A phenylalanine on a helix, with two valines nearby, forms a greasy landmark among the charged side chains of this binding site. The target is a HicB family antitoxin of a type II toxin-antitoxin system from Pseudomonadota, possibly just one domain of it, and the binder is a nanobody. All structures and binding effects here are computed estimates that still need testing at the bench.

Target sequence: MNVMTVDDYHATIEFDPDLDMFRGEILGLNGGADFYGKNPEELRAEFKRSLQVFLEVCAEKKSKGAGSN

Starting nanobody: QVQLVESGGGLVQTGGSLRLSCAASGRTDILNSMGWFRQAPGKEREFVSSIRFDIDRTFYANSVKGRFTISRDNAKNTVYLQMNSLKAEDTAVYYCAAVIRGFRLERGNDGLQYWGQGTQVTVSS

The predicted pose of the binder on its target:
Amino acid sequence: MNVMTVDDYHATIEFDPDLDMFRGEILGLNGGADFYGKNPEELRAEFKRSLQVFLEVCAEKKSKGAGSN
Amino acid sequence: QVQLVESGGGLVQTGGSLRLSCAASGRTDILNSMGWFRQAPGKEREFVSSIRFDIDRTFYANSVKGRFTISRDNAKNTVYLQMNSLKAEDTAVYYCAAVIRGFRLERGNDGLQYWGQGTQVTVSS
Repeated sequence: MNVMTVDDYHATIEFDPDLDMFRGEILGLNGGADFYGKNPEELRAEFKRSLQVFLEVCAEKKSKGAGSN
Repeated sequence: QVQLVESGGGLVQTGGSLRLSCAASGRTDILNSMGWFRQAPGKEREFVSSIRFDIDRTFYANSVKGRFTISRDNAKNTVYLQMNSLKAEDTAVYYCAAVIRGFRLERGNDGLQYWGQGTQVTVSS
């Protein structure tokens, strides 16, 4: 089992023969999020970008959920 | 912040066609999927179709396969739903949805998913 780790998040990595790409599935994000890449560099970049977006959206919701702005 | 605006709904006869559009604006760079859900009176919102940008794949509910086609215009951040061979059971409010990178479109994805206001499709005989 191949596991990739970014910022204390873990993703399992498996080859997808239908797409000829590797698929990562992020563990512990409410049913698992995923990402795709052709090589380890691309996989890590996609993993990081997805986490960055997730964290930014969560932070934005917390700051806006308390008021009008 | 992402806004979704649907258009193209209306009244159409059984066997007819309609084309829905959904334009995304704002921080569209965070999105990786867009698609359509629908809700008929007295029923739960159900998945219709989606397109996933990173792998360029389309998905369809079994009830619409062969009749509906989803597509997108990358330059305009717009997805389209071509609905052919319409049936009375297709009558519903159609909602555009979009989800951030790494996540899948779901019926109620607590702030990780964005929704349009809906467009009515009515199929009459």

Numbering runs sequentially along each chain, without an antibody scheme. The nanobody's CDR1 loop meets the target's helical surface, CDR2 lies near its Leu19 and the strand bearing Asp34 and Tyr36, and CDR3 spans helix and strand. Each mutant is built on the current lead, initially the starting nanobody, and compared with it.

## Mutant 1: position 30

Isoleucine 30 to tryptophan enlarges a CDR1 side chain that rests against the target's Val53. The mutation is predicted to be neutral, so the lead stays.

The tryptophan reaches the target's Val53, Glu56, Val57 and Glu60, and hydrogen bonds to Glu56. However, the binder's Asp29 now sits near that same glutamate, and repulsion may offset the added contact.

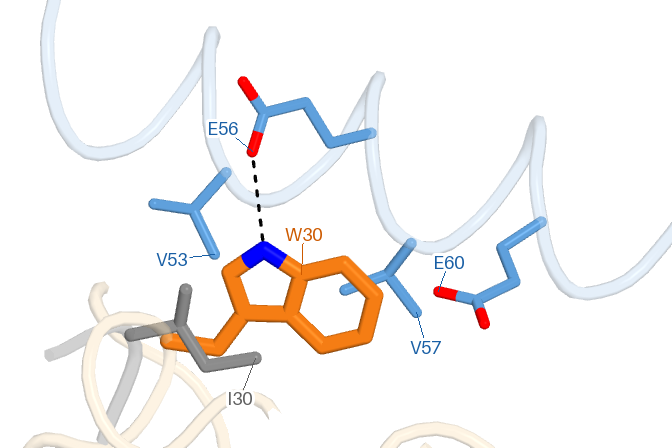
Isoleucine 30 to tryptophan, with the old side chain in gray, the new one in orange, and target Val53, Glu56, Val57 and Glu60 in blue. Here and below, any dashes link polar atoms that lie close in one sampled model; the text follows the consensus of the predictions, so the two can differ.

## Mutant 2: positions 54, 56 and 101

This mutant combines aspartate 54 to asparagine and aspartate 56 to glycine in CDR2 with arginine 101 to leucine in CDR3. Asp54 grazes the target's Tyr36, and Asp56 has no lasting contact. Arg101 forms a salt bridge with the target's Glu46 and lies against its Arg49, despite their shared charge.

Predicted binding is weaker, and no reliable bound arrangement emerges. Leucine cannot form the salt bridge, a plausible cost, though the CDR2 mutations may also contribute.

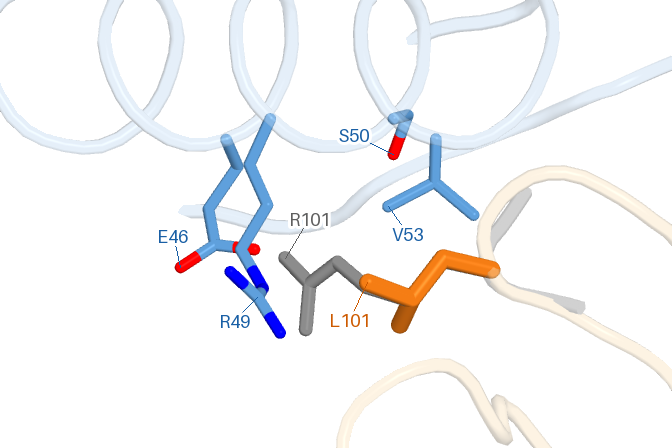
Arginine 101 to leucine, shown with target Glu46, Arg49, Ser50 and Val53.

## Mutant 3: position 110

Aspartate 110 to glutamate lengthens a CDR3 residue whose backbone hydrogen bonds to the target's Lys61. Predicted binding is essentially unchanged, and the mutation is not kept.

The glutamate makes no persistent contact with the target, which suggests that the original hydrogen bond contributes little in this setting.

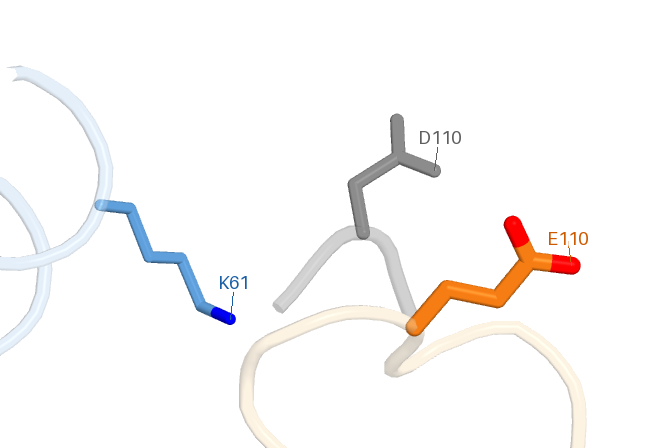
Aspartate 110 to glutamate, beside target Lys61.

## Mutant 4: positions 30 and 101

Isoleucine 30 to glutamate is paired with arginine 101 to isoleucine. The old residues supply the contact with the target's Val53 and the salt bridge to its Glu46, respectively.

Together they are predicted to impair binding, and the nanobody cannot be placed with confidence. A carboxylate is a poor partner for valine, and isoleucine offers no charge to Glu46, so either could be responsible.

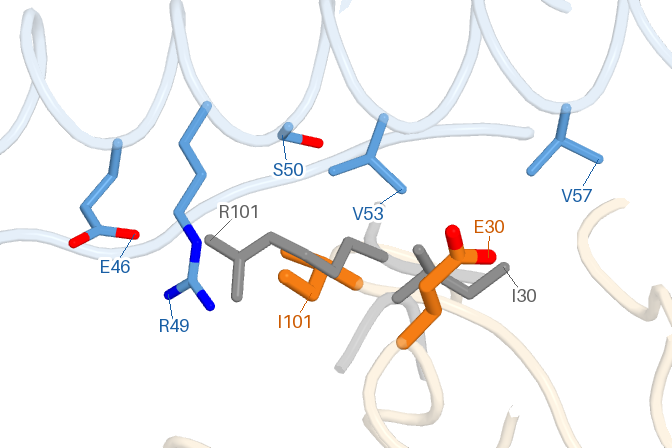
Arginine 101 to isoleucine and isoleucine 30 to glutamate, with target Glu46, Arg49, Val53 and Val57.

## Mutant 5: positions 27, 29 and 102

Arginine 27 to proline and aspartate 29 to leucine alter CDR1, while glycine 102 to serine alters CDR3. Arg27 forms a salt bridge with the target's Glu56 while lying near its Arg49, and Asp29 pairs with that arginine. Gly102 shares a backbone hydrogen bond with the target's Asp34.

The mutant is predicted to bind worse, with its position on the target left uncertain. Removing the CDR1 charge pairs could explain this, as could the tighter backbone limits of proline and serine.

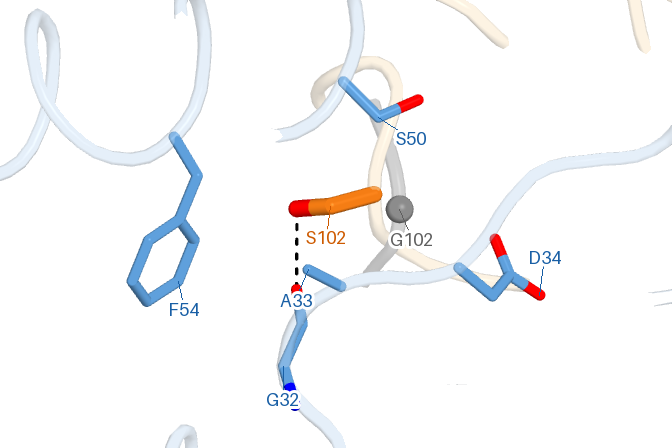
Glycine 102 to serine, among target Gly32, Ala33, Asp34, Ser50 and Phe54.

## Mutant 6: positions 30 and 101

Isoleucine 30 to glutamate now accompanies arginine 101 to lysine. In the lead, these positions meet the target's Val53 and its Glu46 and Arg49, respectively.

The pair is predicted to be deleterious, again without a well-defined complex. Keeping a positive charge at 101 is therefore not enough in this combination. Glu30, shared with mutant 4, may be the problem, or lysine may lack the reach and hydrogen-bonding geometry of arginine.

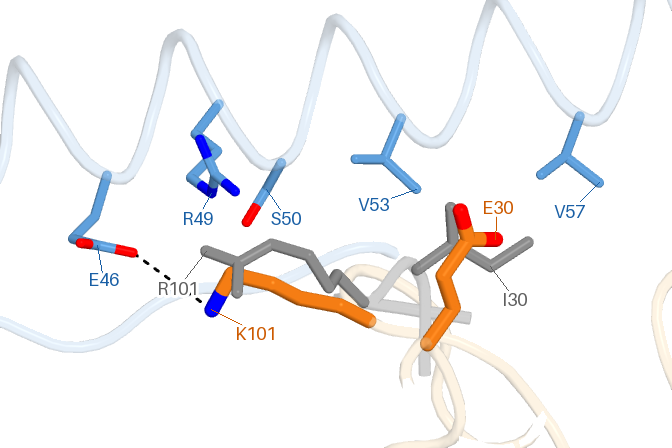
Arginine 101 to lysine and isoleucine 30 to glutamate, near target Glu46, Arg49, Val53 and Val57.

## Mutant 7: positions 29, 101 and 112

Here the mutations are aspartate 29 to histidine, arginine 101 to tyrosine and leucine 112 to aspartate. Asp29 and Arg101 pair with the target's Arg49 and Glu46, while Leu112 in CDR3 leans on its Phe54.

This set is predicted to destabilize the complex, and no dependable binding mode is found. It removes charged partners and replaces a hydrophobic contact with an acid, so there are several possible causes.

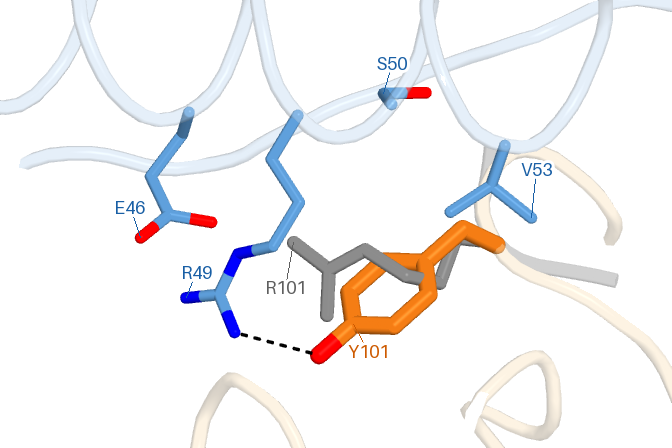
Arginine 101 to tyrosine, with target Glu46, Arg49, Ser50 and Val53.

## Mutant 8: positions 52, 55 and 102

Arginine 52 to tyrosine and isoleucine 55 to leucine in CDR2 join glycine 102 to threonine. Arg52 pairs with the target's Asp34 and rests on its Tyr36. Ile55 touches the target's Leu19 and Tyr36, and Gly102 bonds to the backbone of its Asp34.

Predicted binding is much weaker, and the docking is unresolved. All the mutated residues face the same strand, so disturbing them together may leave the nanobody with little hold there.

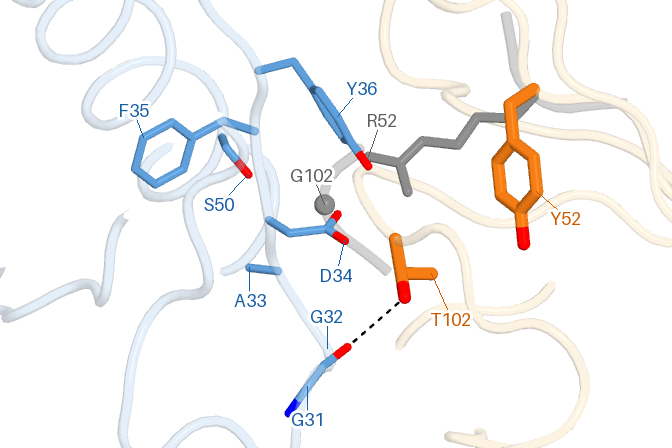
Glycine 102 to threonine and arginine 52 to tyrosine, along target Ala33, Asp34, Phe35 and Tyr36.

## Mutant 9: position 111

Glycine 111 to leucine adds a side chain where CDR3 only brushes the target's Val57 and Lys61. It is predicted to leave binding about the same, and the starting nanobody remains the lead.

The leucine settles against Lys61. There is evidently room for it, but covering a flexible lysine probably earns little.

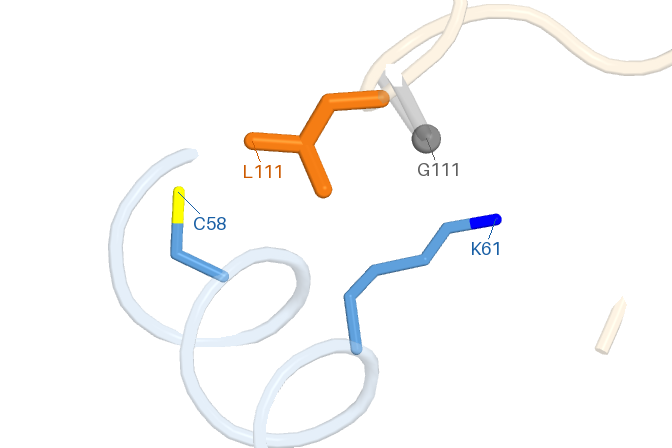
Glycine 111 to leucine, next to target Cys58 and Lys61.

## Mutant 10: position 104

Arginine 104 to tryptophan replaces a CDR3 residue that forms a salt bridge with the target's Asp34 but also lies close to its Arg23. The mutation is predicted to improve binding, and this mutant becomes the current lead.

Tryptophan hydrogen bonds to Asp34. The binder's Phe103 gains contact with the target's Gly32, while its Leu112 leaves the target's Phe54. The likely advantage is that an uncharged donor still satisfies the aspartate without repelling Arg23.

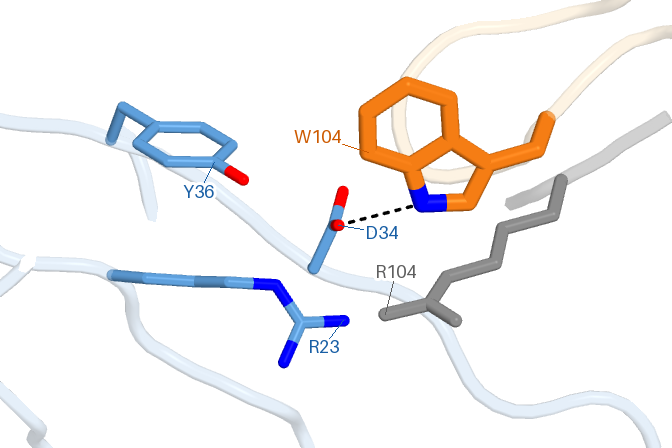
Arginine 104 to tryptophan, with target Arg23, Asp34 and Tyr36.

## Mutant 11: positions 100 and 111

Isoleucine 100 to lysine comes with glycine 111 to arginine, both in CDR3. Ile100 sits on the target's Val53 and Val57, and in the current lead the Gly111 backbone hydrogen bonds to the target's Lys61.

The mutant is predicted to bind far worse and has no trustworthy placement. Lysine would bring a charge onto the valines, and arginine would put a like charge near Lys61. Either mismatch could be costly.

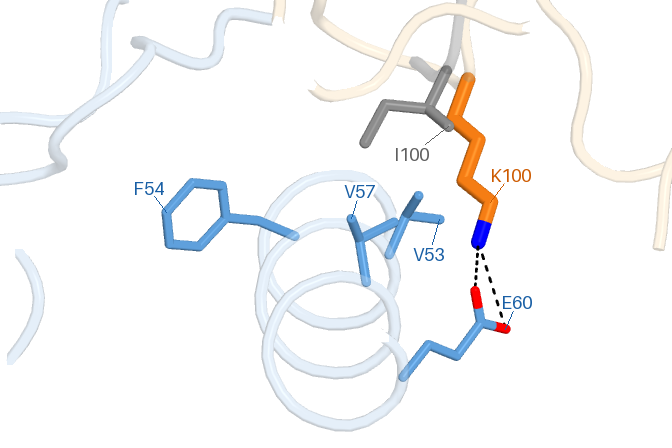
Isoleucine 100 to lysine, facing target Val53, Phe54, Val57 and Glu60.

## Mutant 12: positions 30 and 113

Isoleucine 30 to tryptophan returns, alongside glutamine 113 to aspartate in CDR3. Ile30 touches the target's Val53, whereas Gln113 has no regular partner on the target. Predicted binding is stronger, and both mutations join Trp104 in the current lead.

Trp30 again spreads over the target's Val53, Glu56, Val57 and Glu60 and hydrogen bonds to Glu56, while Asp113 makes no lasting contact. The binder's Arg101 gains a hydrogen bond to the target's Ser50. Against this, the binder's Gln1 loses its bond to Glu60, and its Asp29 and Asp54 approach the like-charged Glu56 and Glu46.

Trp30 was predicted to be neutral in mutant 1, so the gain may depend on Asp113, on the inherited Trp104, or on the combination. The contacts do not settle this.

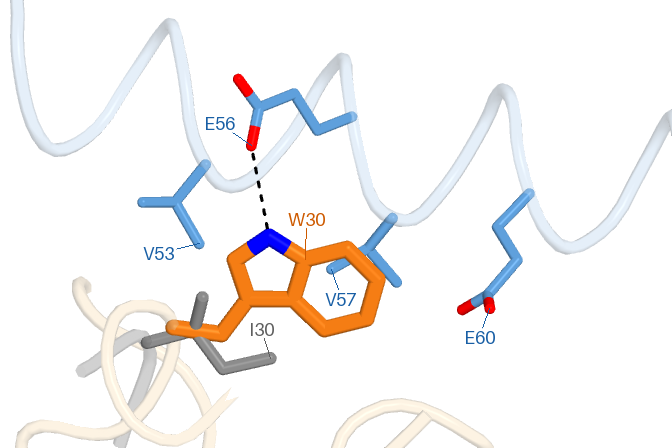
Isoleucine 30 to tryptophan, against target Val53, Glu56, Val57 and Glu60.

## Mutant 13: positions 102 and 103

Glycine 102 to isoleucine and phenylalanine 103 to leucine change neighbors in CDR3. Gly102 makes the backbone bond to the target's Asp34, and Phe103 contacts its Gly32, Ala33 and Phe54. The pair is predicted to be strongly deleterious and is not kept.

The nanobody shifts on the target. Ile102 meets the target's Val53, Phe54 and Val57, Leu103 lies along its Gly32 to Asp34 with a backbone bond to Gly32, and Trp104 reaches its Gly31. The binder's Arg52 loses both Asp34 and Tyr36, and its Asp54 moves away from Glu46. The lost strand contacts may outweigh the new packing, but that explanation is tentative.

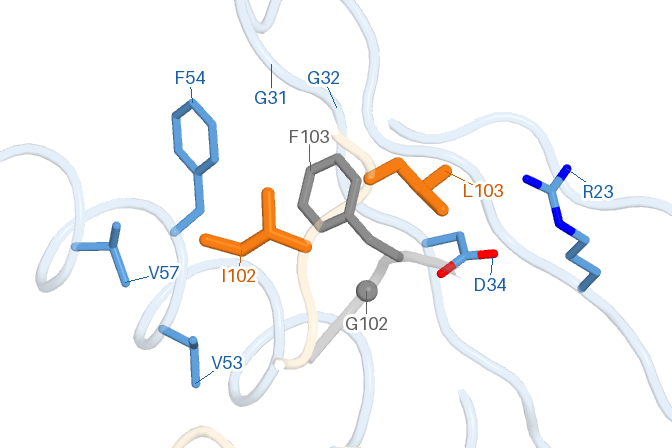
Phenylalanine 103 to leucine and glycine 102 to isoleucine, with target Gly32, Asp34, Val53, Phe54 and Val57.

## Mutant 14: positions 29, 100 and 101

This mutant carries aspartate 29 to serine, isoleucine 100 to valine and arginine 101 to histidine. Asp29 now lies near the target's Glu56, and Ile100 covers its Val53 and Val57. Arg101 pairs with the target's Glu46, hydrogen bonds to its Ser50, and rests along Arg49, Ser50 and Val53.

The combination is predicted to destabilize the complex greatly. His101 keeps the packing and the Ser50 bond but loses the salt bridge, and the shorter Val100 reaches only Val57. These losses probably outweigh a new backbone bond from Ser29 to the target's Arg49 and the return of Leu112 to the target's Phe54.

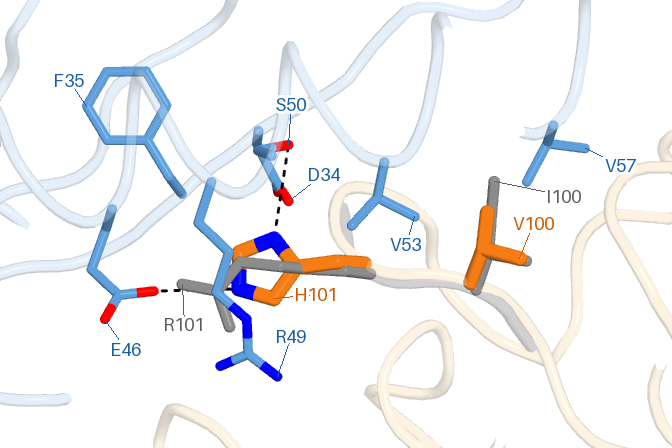
Arginine 101 to histidine and isoleucine 100 to valine, with target Glu46, Arg49, Ser50, Val53 and Val57.

## Mutant 15: positions 57, 102 and 111

Arginine 57 to histidine in CDR2 is combined with glycine 102 to aspartate and glycine 111 to valine. Arg57 lies on the target's Leu19, Gly102 bonds to the backbone of its Asp34, and Gly111 skims its Lys61.

The mutations are predicted to impair binding severely, leaving no convincing bound structure. An acid at 102, near the target's Asp34 and Glu46, is a reasonable suspect, though it is not tested alone.

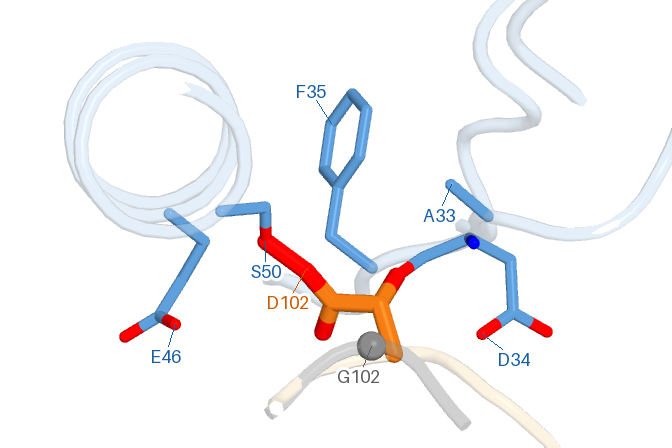
Glycine 102 to aspartate, near target Ala33, Asp34, Phe35, Glu46 and Ser50.

## Mutant 16: positions 102, 103 and 110

Glycine 102 to isoleucine and phenylalanine 103 to leucine are joined by aspartate 110 to glutamate. Gly102 bonds to the target's Asp34, Phe103 touches its Gly32, Ala33 and Phe54, and Asp110 by now has no consistent contact. The mutant is predicted to bind better and becomes the current lead.

The nanobody shifts again. Ile102 covers the target's Phe54 and Val57, and Leu103 lies along its Gly32 to Asp34. Both Leu103 and Trp104 make backbone bonds to Gly32, Trp104 touches Gly31, and the Glu110 backbone bonds to the target's Lys61. The binder's Arg52 again loses Asp34 and Tyr36, while its Asp54 trades the repulsion of Glu46 for that of Asp34.

Only Glu110 separates this sequence from mutant 13, yet it was predicted to be neutral in mutant 3. It may help the rearranged loop settle, although these modest contact differences do not fully explain the reversal.

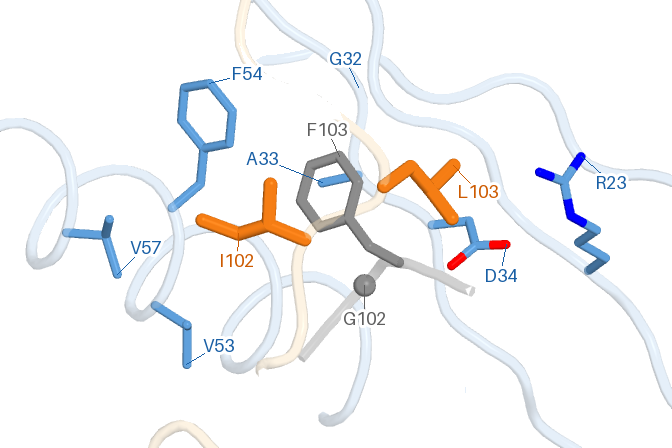
Phenylalanine 103 to leucine and glycine 102 to isoleucine, beside target Gly32, Ala33, Asp34, Phe54 and Val57.

## The resulting design

Mutant 16 is the best overall. It carries Trp30, Ile102, Leu103, Trp104, Glu110 and Asp113, and is predicted to bind far better than the starting nanobody, with a confidently modelled interface.

Final nanobody: QVQLVESGGGLVQTGGSLRLSCAASGRTDWLNSMGWFRQAPGKEREFVSSIRFDIDRTFYANSVKGRFTISRDNAKNTVYLQMNSLKAEDTAVYYCAAVIRILWLERGNEGLDYWGQGTQVTVSS

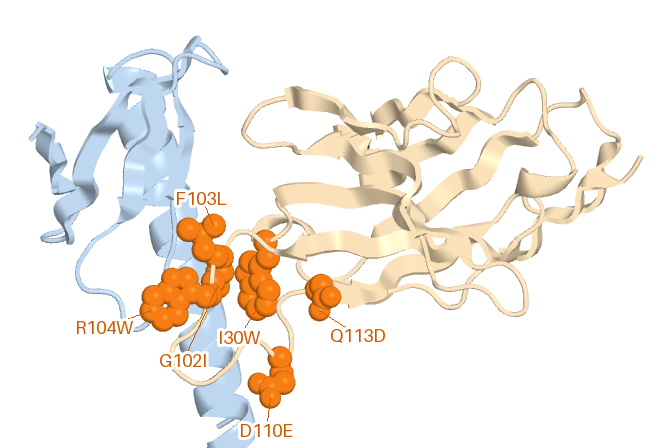
The whole final complex, with the target in pale blue, the binder in pale orange, and side chains that differ from the start as orange spheres.

## What this target wants

The predictions favor hydrophobic cover for the target's Val53, Phe54 and Val57, supplied by the binder's Trp30, Ile100, Ile102 and Leu105. Ile55 does similar work on the target's Leu19, Met21 and Tyr36. At the helix's charged positions, they favor keeping the binder's Arg101 against Glu46 and its Arg27 against Glu56. Every mutant replacing Arg101 has weaker predicted binding, though each also carries other mutations.

Along the target's Asn30 to Gly32 loop, the favored design makes backbone hydrogen bonds through Leu103, Trp104 and Glu106, and position 104 suits tryptophan better than arginine. The binder's Ile102 and Leu103 are favored only in company with Glu110, so they should be treated as a set.

The predictions argue against charges at binder positions 30 and 100, polar side chains at 102, and positive charges facing the target's Arg23 or Lys61. Most of these warnings come from combined mutations, so they remain hypotheses to test one at a time.